Student: How does a nanobody grip a site that mixes greasy side chains, charges and the exposed backbone of a strand? The target is a DUF2007 domain-containing protein from Hyphomicrobiales.

Target sequence: MPQPHRVAVAYFQSRAEADEAWILLVSQGVDVAAMRIEPASAYGASACQLTLMLPTESERRLLDILLTSPAIRLDIHDARDWLDGG

Starting nanobody: QVQLQESGGGLVQAGGSLRLSCAASGNTLDILRRGWYRQAPGKEREFVASINRVGYTRYADSVKGRFTISRDNAKNTVYLQMNSLKPEDTAVYYCAVPNVVYKGSGDPSDYWGQGTQVTVSS

Predicted complex (target, then binder):
Amino acid sequence: MPQPHRVAVAYFQSRAEADEAWILLVSQGVDVAAMRIEPASAYGASACQLTLMLPTESERRLLDILLTSPAIRLDIHDARDWLDGG
Amino acid sequence: QVQLQESGGGLVQAGGSLRLSCAASGNTLDILRRGWYRQAPGKEREFVASINRVGYTRYADSVKGRFTISRDNAKNTVYLQMNSLKPEDTAVYYCAVPNVVYKGSGDPSDYWGQGTQVTVSS
Repeated sequence: MPQPHRVAVAYFQSRAEADEAWILLVSQGVDVAAMRIEPASAYGASACQLTLMLPTESERRLLDILLTSPAIRLDIHDARDWLDGG
Repeated sequence: QVQLQESGGGLVQAGGSLRLSCAASGNTLDILRRGWYRQAPGKEREFVASINRVGYTRYADSVKGRFTISRDNAKNTVYLQMNSLKPEDTAVYYCAVPNVVYKGSGDPSDYWGQGTQVTVSS
């Protein structure tokens, strides 16, 4: 099933750090439509968040990629809760 | 579930060095960063240093240039090398790991070791 089970939100101190993670994820075959970068000013003036849809079949692999990134925090949400505004 | 075992504390003269170790066991797949904190008597716990799985490091200003955090992936262990120790470094040092936060799970976001005493005599 290609439907996402969860959503990862990784927080970075800068856009450059988030871009680094983005580039790595694209190189690993992640569709750009499954992820986005947005400001995360609650974590610092230059802070950014990267949101990534996690299909069940690739969830562990994608989490391991994010765990190698310069992220300062990594939150995992149930996809139902996230899409409903969570 | 993550268990943390700290070691390496002790008594040392000012100007001396100590190396702290923190071995992690259990489900370590979700560890984002590993860090050291310290608490002196009558003070709040303060951040000392942290490192992620590929070596990105952060340090408190009070320890920059004197302390070095490092990791040994084969042993699932992080180290804090403390050089040029001062009496004000006297504290209980705690290893801590902020983990991946699963929203709605109720699981803790941080795991802490038991602490190891470092005493620096003048």

Tutor: It has to cover the nonpolar surface while supplying partners for the polar groups it buries. All structures and binding outcomes here are computational estimates, not measurements. Numbering runs sequentially along each chain, not by an antibody scheme.

Student: What does tyrosine in place of the binder's Gly106 do?

Tutor: This CDR3 glycine has no steady target contact. The variant scores level with the start and is set aside. Its pose is uncertain, so the ring's role is unknown.

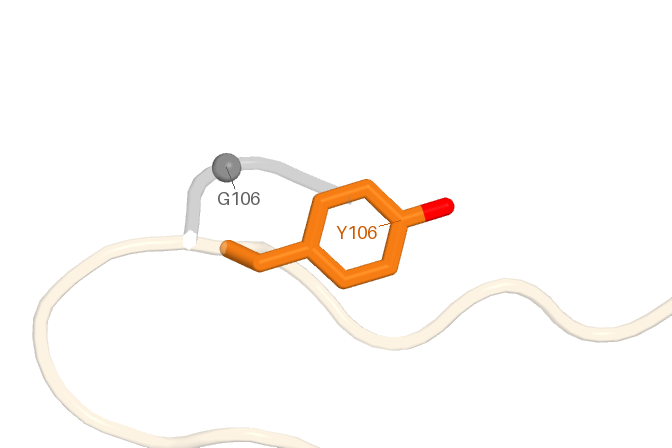
Tyrosine in place of Gly106, with no target residue near enough to draw; close-ups show old side chains gray, new ones orange and target residues blue. Throughout, dashed lines are the polar contacts of just the one model drawn; the text follows the consensus of the predictions, so the two can differ.

Student: And isoleucine in place of Val100, with threonine in place of Val101?

Tutor: In CDR3, Val100 rests against target Leu74 and Ile76, while Val101 forms backbone hydrogen bonds with both. The variant is predicted to bind better and becomes the parent sequence. Ile100 also reaches target Leu63 and Leu67; Thr101 keeps the backbone bonds and touches target Asp75. Fuller hydrophobic packing may explain the gain, though neither replacement is isolated.

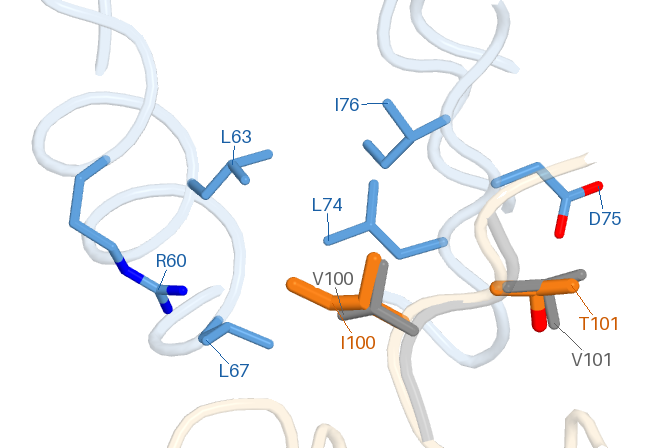
Isoleucine in place of Val100 and threonine in place of Val101, near target Leu63, Leu67, Leu74, Asp75 and Ile76.

Student: Serine in place of Asn52, with phenylalanine in place of Thr101?

Tutor: Asn52, in CDR2, hydrogen-bonds to the backbone of target Thr68 and Ser69, and Thr101 pairs with the target strand. The predicted loss is large, with no reliable pose. Serine may be too short, or phenylalanine too bulky.

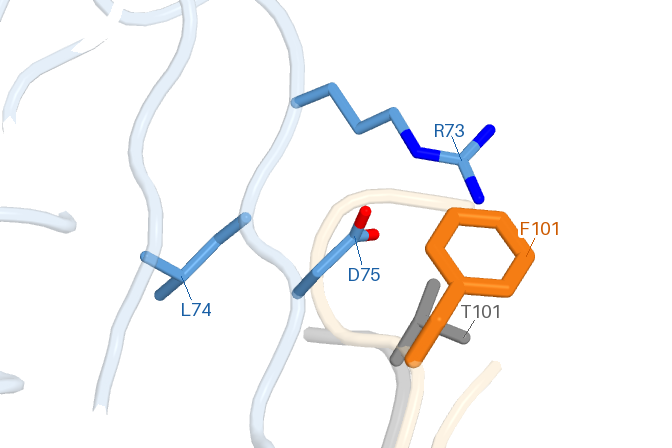
Phenylalanine in place of Thr101, near target Arg73, Leu74 and Asp75.

Student: Glycine in place of Asn99?

Tutor: This CDR3 residue only grazes target Leu74. The variant ties with the parent sequence, which stays. Glycine grazes it too, and binder Lys103 loses its salt bridge to target Asp75, suggesting that neither the asparagine nor that bridge matters much.

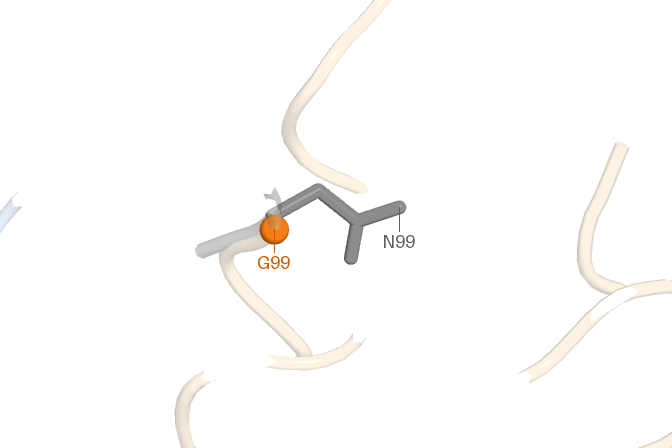
Glycine in place of Asn99, with no target residue within drawing range.

Student: Tyrosine in place of Arg58, plus valine in place of Lys103?

Tutor: Arg58, in CDR2, forms a salt bridge with target Glu17 and hydrogen-bonds to Gln13 and the Pro70 backbone. Lys103 lies along target Asp75, Ile76 and His77, near Arg73. This variant scores far below the parent sequence and has no dependable pose. Two positive charges vanish together, so the cause is unresolved.

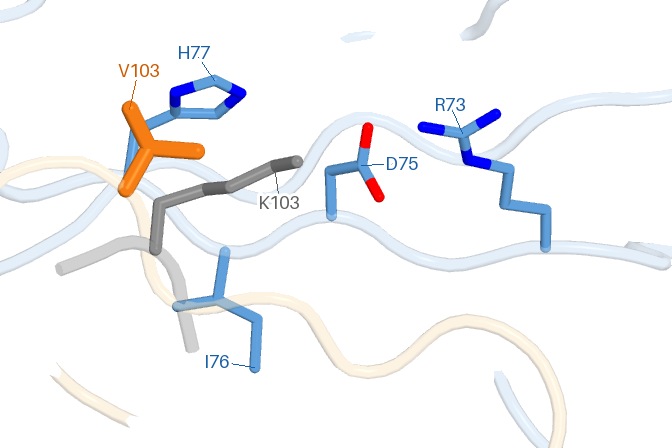
Valine in place of Lys103, beside target Arg73, Asp75, Ile76 and His77.

Student: What about valine in place of Ile31 and glutamate in place of Asp107?

Tutor: Ile31, in CDR1, brushes target Leu67; Asp107, in CDR3, makes no lasting contact. There is a predicted gain, and both replacements join the parent sequence. The contacts are unchanged and offer no explanation.

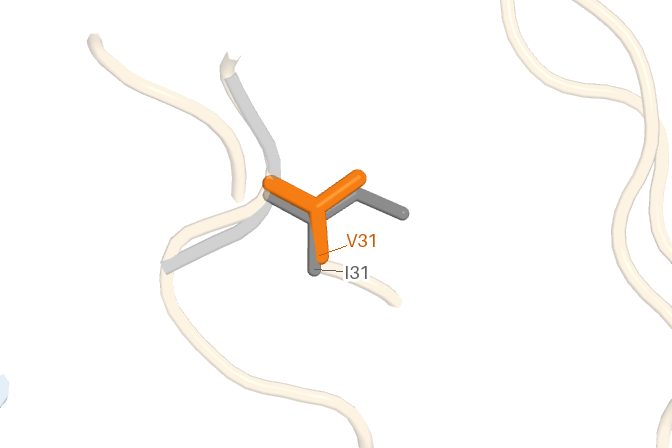
Valine in place of Ile31, with no target residue close enough to show.

Student: Lysine in place of Pro98?

Tutor: This CDR3 proline has no stable contact with the target. The variant is predicted to bind far better and becomes the parent sequence. Lys98 sits near target Arg73, a like charge, and binder Tyr56 switches its hydrogen bond from target Glu20 to Glu17. Neither clearly explains the gain. Perhaps removing proline frees the loop to fit the target strand.

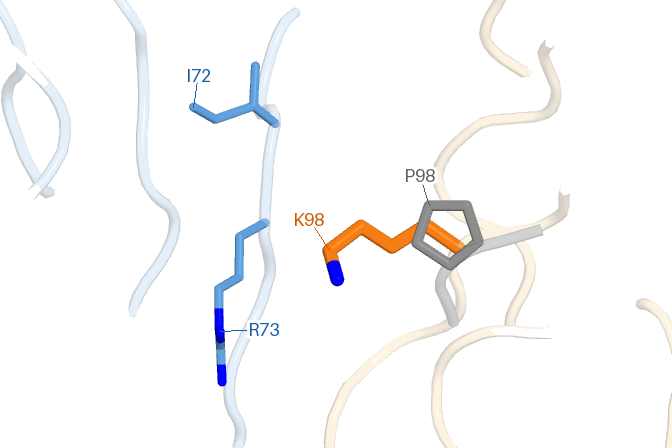
Lysine in place of Pro98, near target Ile72 and Arg73.

Student: Phenylalanine in place of Leu29, with glutamate in place of Arg33?

Tutor: In CDR1, Leu29 leans on target Arg60, and Arg33 skims target Pro70, Ala71 and Ile72. The variant scores below the parent sequence. Phe29 makes a backbone hydrogen bond to Arg60, Glu33 has no steady contact, and binder Asn52 and Arg53 let go of target Thr68. That loosening of CDR2 may outweigh a new bond from binder Lys98 to the Ile72 backbone.

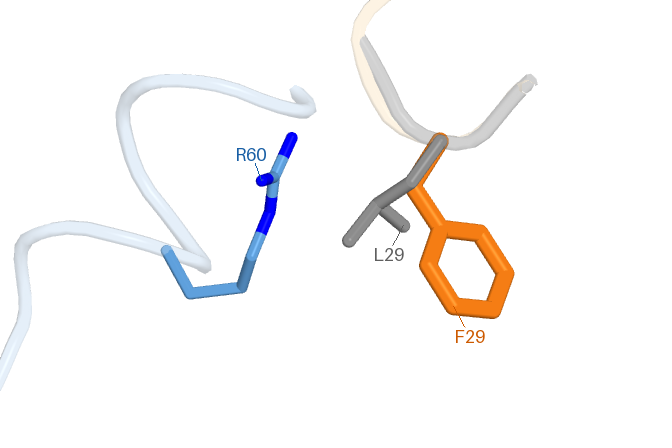
Phenylalanine in place of Leu29, beside target Arg60.

Student: Lysine in place of Arg58, together with proline in place of Lys103?

Tutor: Arg58 engages target Gln13, Glu17 and Pro70, and Lys103 has a backbone hydrogen bond with target Ile76. Predicted binding is essentially unchanged, so neither is kept. Lys58 retains Gln13 and the Glu17 salt bridge. Pro103, lacking a backbone NH, loses the bond but lies against target Ile76, His77 and Asp78, which may compensate.

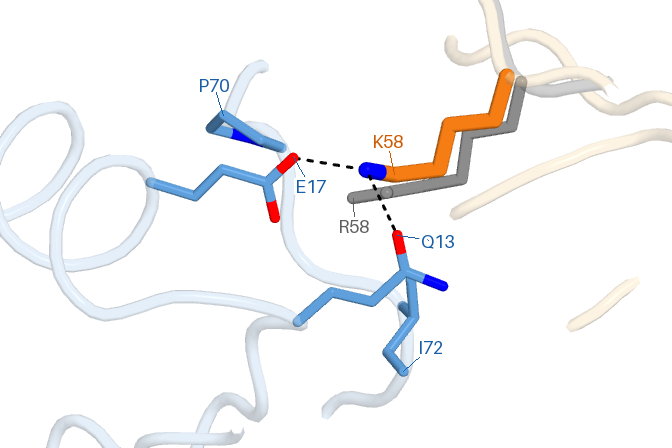
Lysine in place of Arg58, near target Gln13, Glu17, Pro70 and Ile72.

Student: And serine in place of Arg58?

Tutor: That removes the arginine linking target Gln13, Glu17 and Pro70. The variant scores about even, and the parent sequence stands. Ser58 keeps only a hydrogen bond to Gln13, and binder Tyr56 returns to target Glu20. The Glu17 salt bridge therefore looks dispensable.

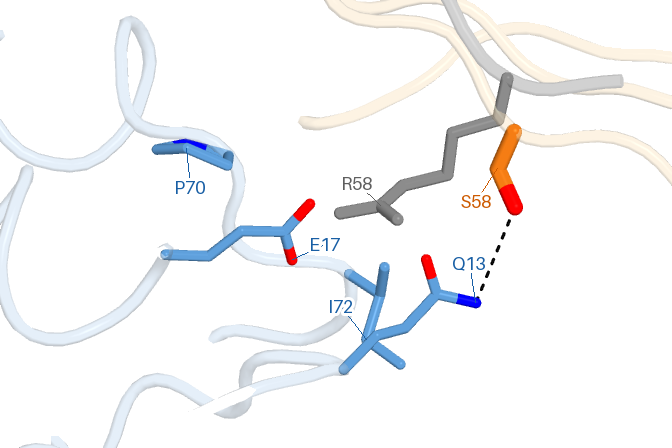
Serine in place of Arg58, near target Gln13, Glu17, Pro70 and Ile72.

Student: Proline in place of Asp30, with phenylalanine in place of Tyr102?

Tutor: Asp30, in CDR1, forms a salt bridge with target Arg60; Tyr102, in CDR3, rests on target Arg6 and Ile76. The variant is predicted to bind much worse. Phe102 preserves that packing, but Pro30 merely brushes target Leu67, and binder Ile100 loses target Leu63. The missing salt bridge or a stiffened CDR1 could be responsible, although the lost tyrosine hydroxyl cannot be excluded.

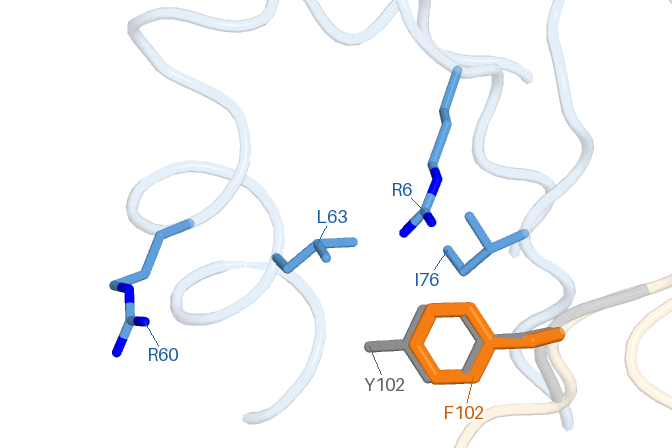
Phenylalanine in place of Tyr102, with target Arg6, Arg60, Leu63 and Ile76.

Student: Methionine in place of Leu29?

Tutor: Leucine lies against target Arg60. There is no clear predicted gain or loss, so it stays. Methionine, similarly nonpolar, keeps that contact and adds a backbone hydrogen bond that apparently contributes little.

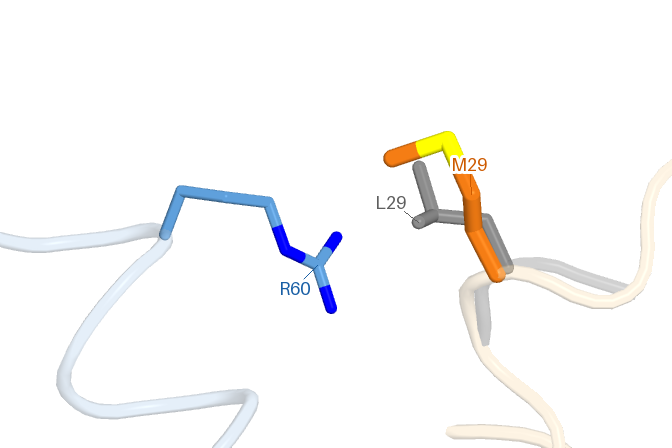
Methionine in place of Leu29, beside target Arg60.

Student: Isoleucine in place of Leu32 and aspartate in place of Arg53?

Tutor: Leu32, in CDR1, nestles among target Leu67, Ala71, Ile72 and Arg73; Arg53, in CDR2, covers target Leu67 and Thr68. The variant scores far below the parent sequence, without a trustworthy pose. Isoleucine's earlier branch may fit poorly, or aspartate may suffer near nonpolar surface and acidic target Asp64.

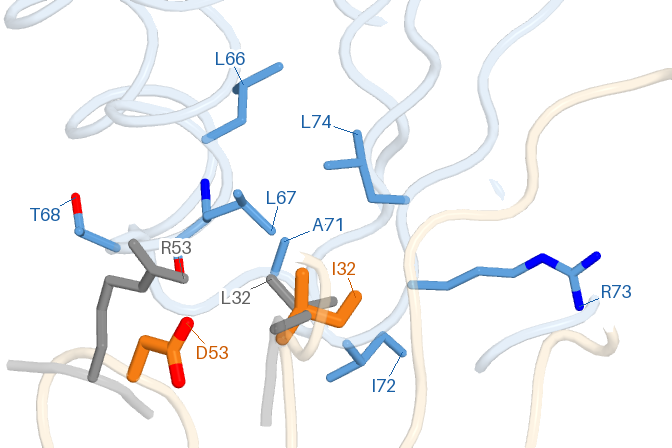
Isoleucine in place of Leu32 and aspartate in place of Arg53, along target Leu66 to Thr68 and Ala71 to Leu74.

Student: Proline in place of Asn52, with tryptophan in place of Lys98?

Tutor: Asn52 holds the backbone of target Thr68 and Ser69, while Lys98 sits near target Arg73. The pair brings a large predicted loss. Neither new residue makes steady contact, and binder Arg53 leaves Thr68. Both variants lacking Asn52 fare badly, suggesting its hydrogen bonds matter, but each carries a second replacement.

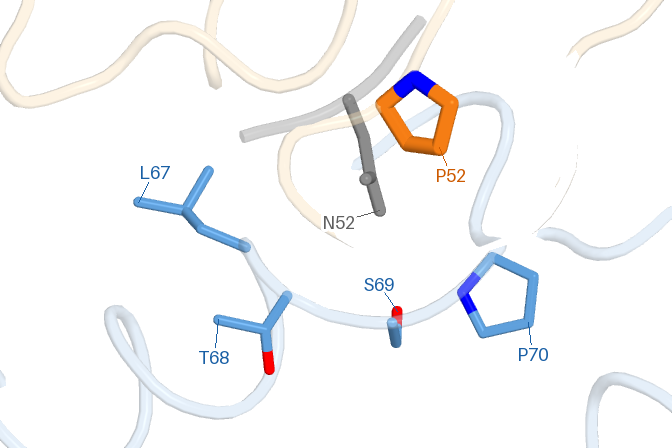
Proline in place of Asn52, near target Leu67, Thr68, Ser69 and Pro70.

Student: Serine in place of Leu29, with valine in place of Lys103?

Tutor: Leu29 touches target Arg60, and Lys103 runs along target Asp75 to His77. The variant scores on a par with the parent sequence and is not adopted. Ser29 makes a backbone hydrogen bond to Arg60; Val103 preserves the packing and the backbone bond to Ile76. This casts suspicion on Tyr58 in the earlier Val103 variant, though the parent sequence differs.

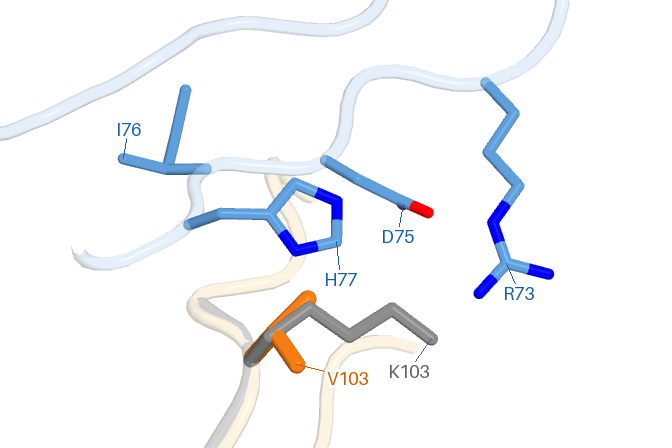
Valine in place of Lys103, alongside target Arg73, Asp75, Ile76 and His77.

Student: Lysine in place of Arg58, by itself?

Tutor: Again the arginine contacts target Gln13, Glu17 and Pro70. Predicted binding holds steady, and arginine stays. Lysine keeps the first two and trades the Pro70 bond for packing on target Ile72, apparently an even exchange.

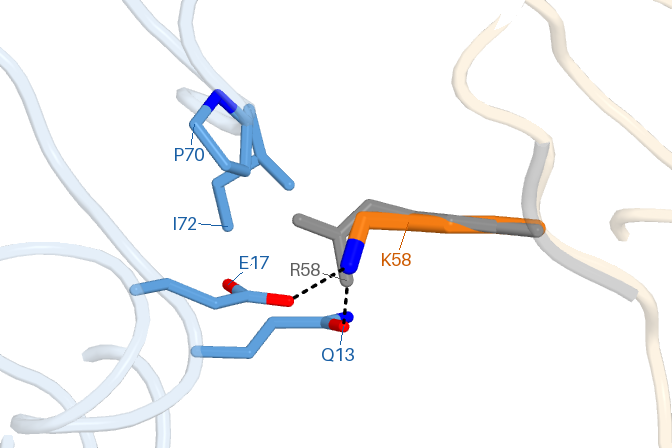
Lysine in place of Arg58, with target Gln13, Glu17, Pro70 and Ile72.

Student: Which design is best overall?

Tutor: The one carrying Val31, Lys98, Ile100, Thr101 and Glu107. It scores far above the start, with a confidently modelled interface.

Final sequence: QVQLQESGGGLVQAGGSLRLSCAASGNTLDVLRRGWYRQAPGKEREFVASINRVGYTRYADSVKGRFTISRDNAKNTVYLQMNSLKPEDTAVYYCAVKNITYKGSGEPSDYWGQGTQVTVSS

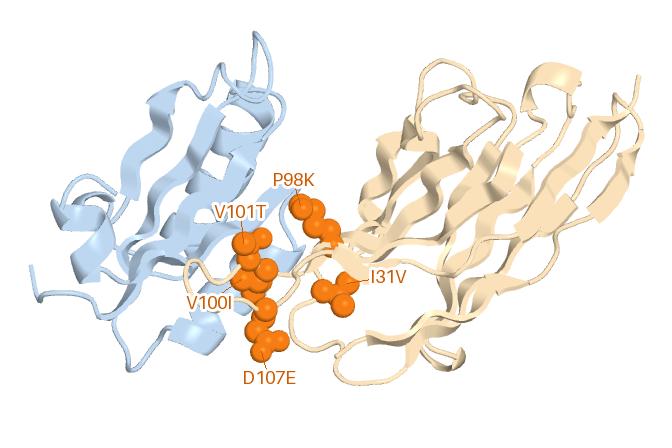
The whole final complex, with the target pale blue, the binder pale orange and side chains differing from the start as orange spheres.

Student: So what does this target want from a binder?

Tutor: The predictions favor a CDR3 that pairs its backbone with target Leu74 and Ile76, with a compact residue like threonine at binder position 101. Beside it, Ile100 covers target Leu63, Leu67, Leu74 and Ile76, and an aromatic ring at 102 rests on target Arg6 and Ile76. Lysine is strongly favored over proline at 98, for unclear reasons.

They also favor keeping binder Asp30 opposite target Arg60, Leu32 and Arg53 against target Leu67, and Asn52 bonded to the Thr68 and Ser69 backbone, though that evidence comes from paired replacements. Binder positions 29, 58, 99 and 103 tolerate some change. The replacements to avoid, each suspected rather than isolated, are proline at 30 or 52, acidic residues at 33 or 53, and bulky rings at 58, 98 or 101.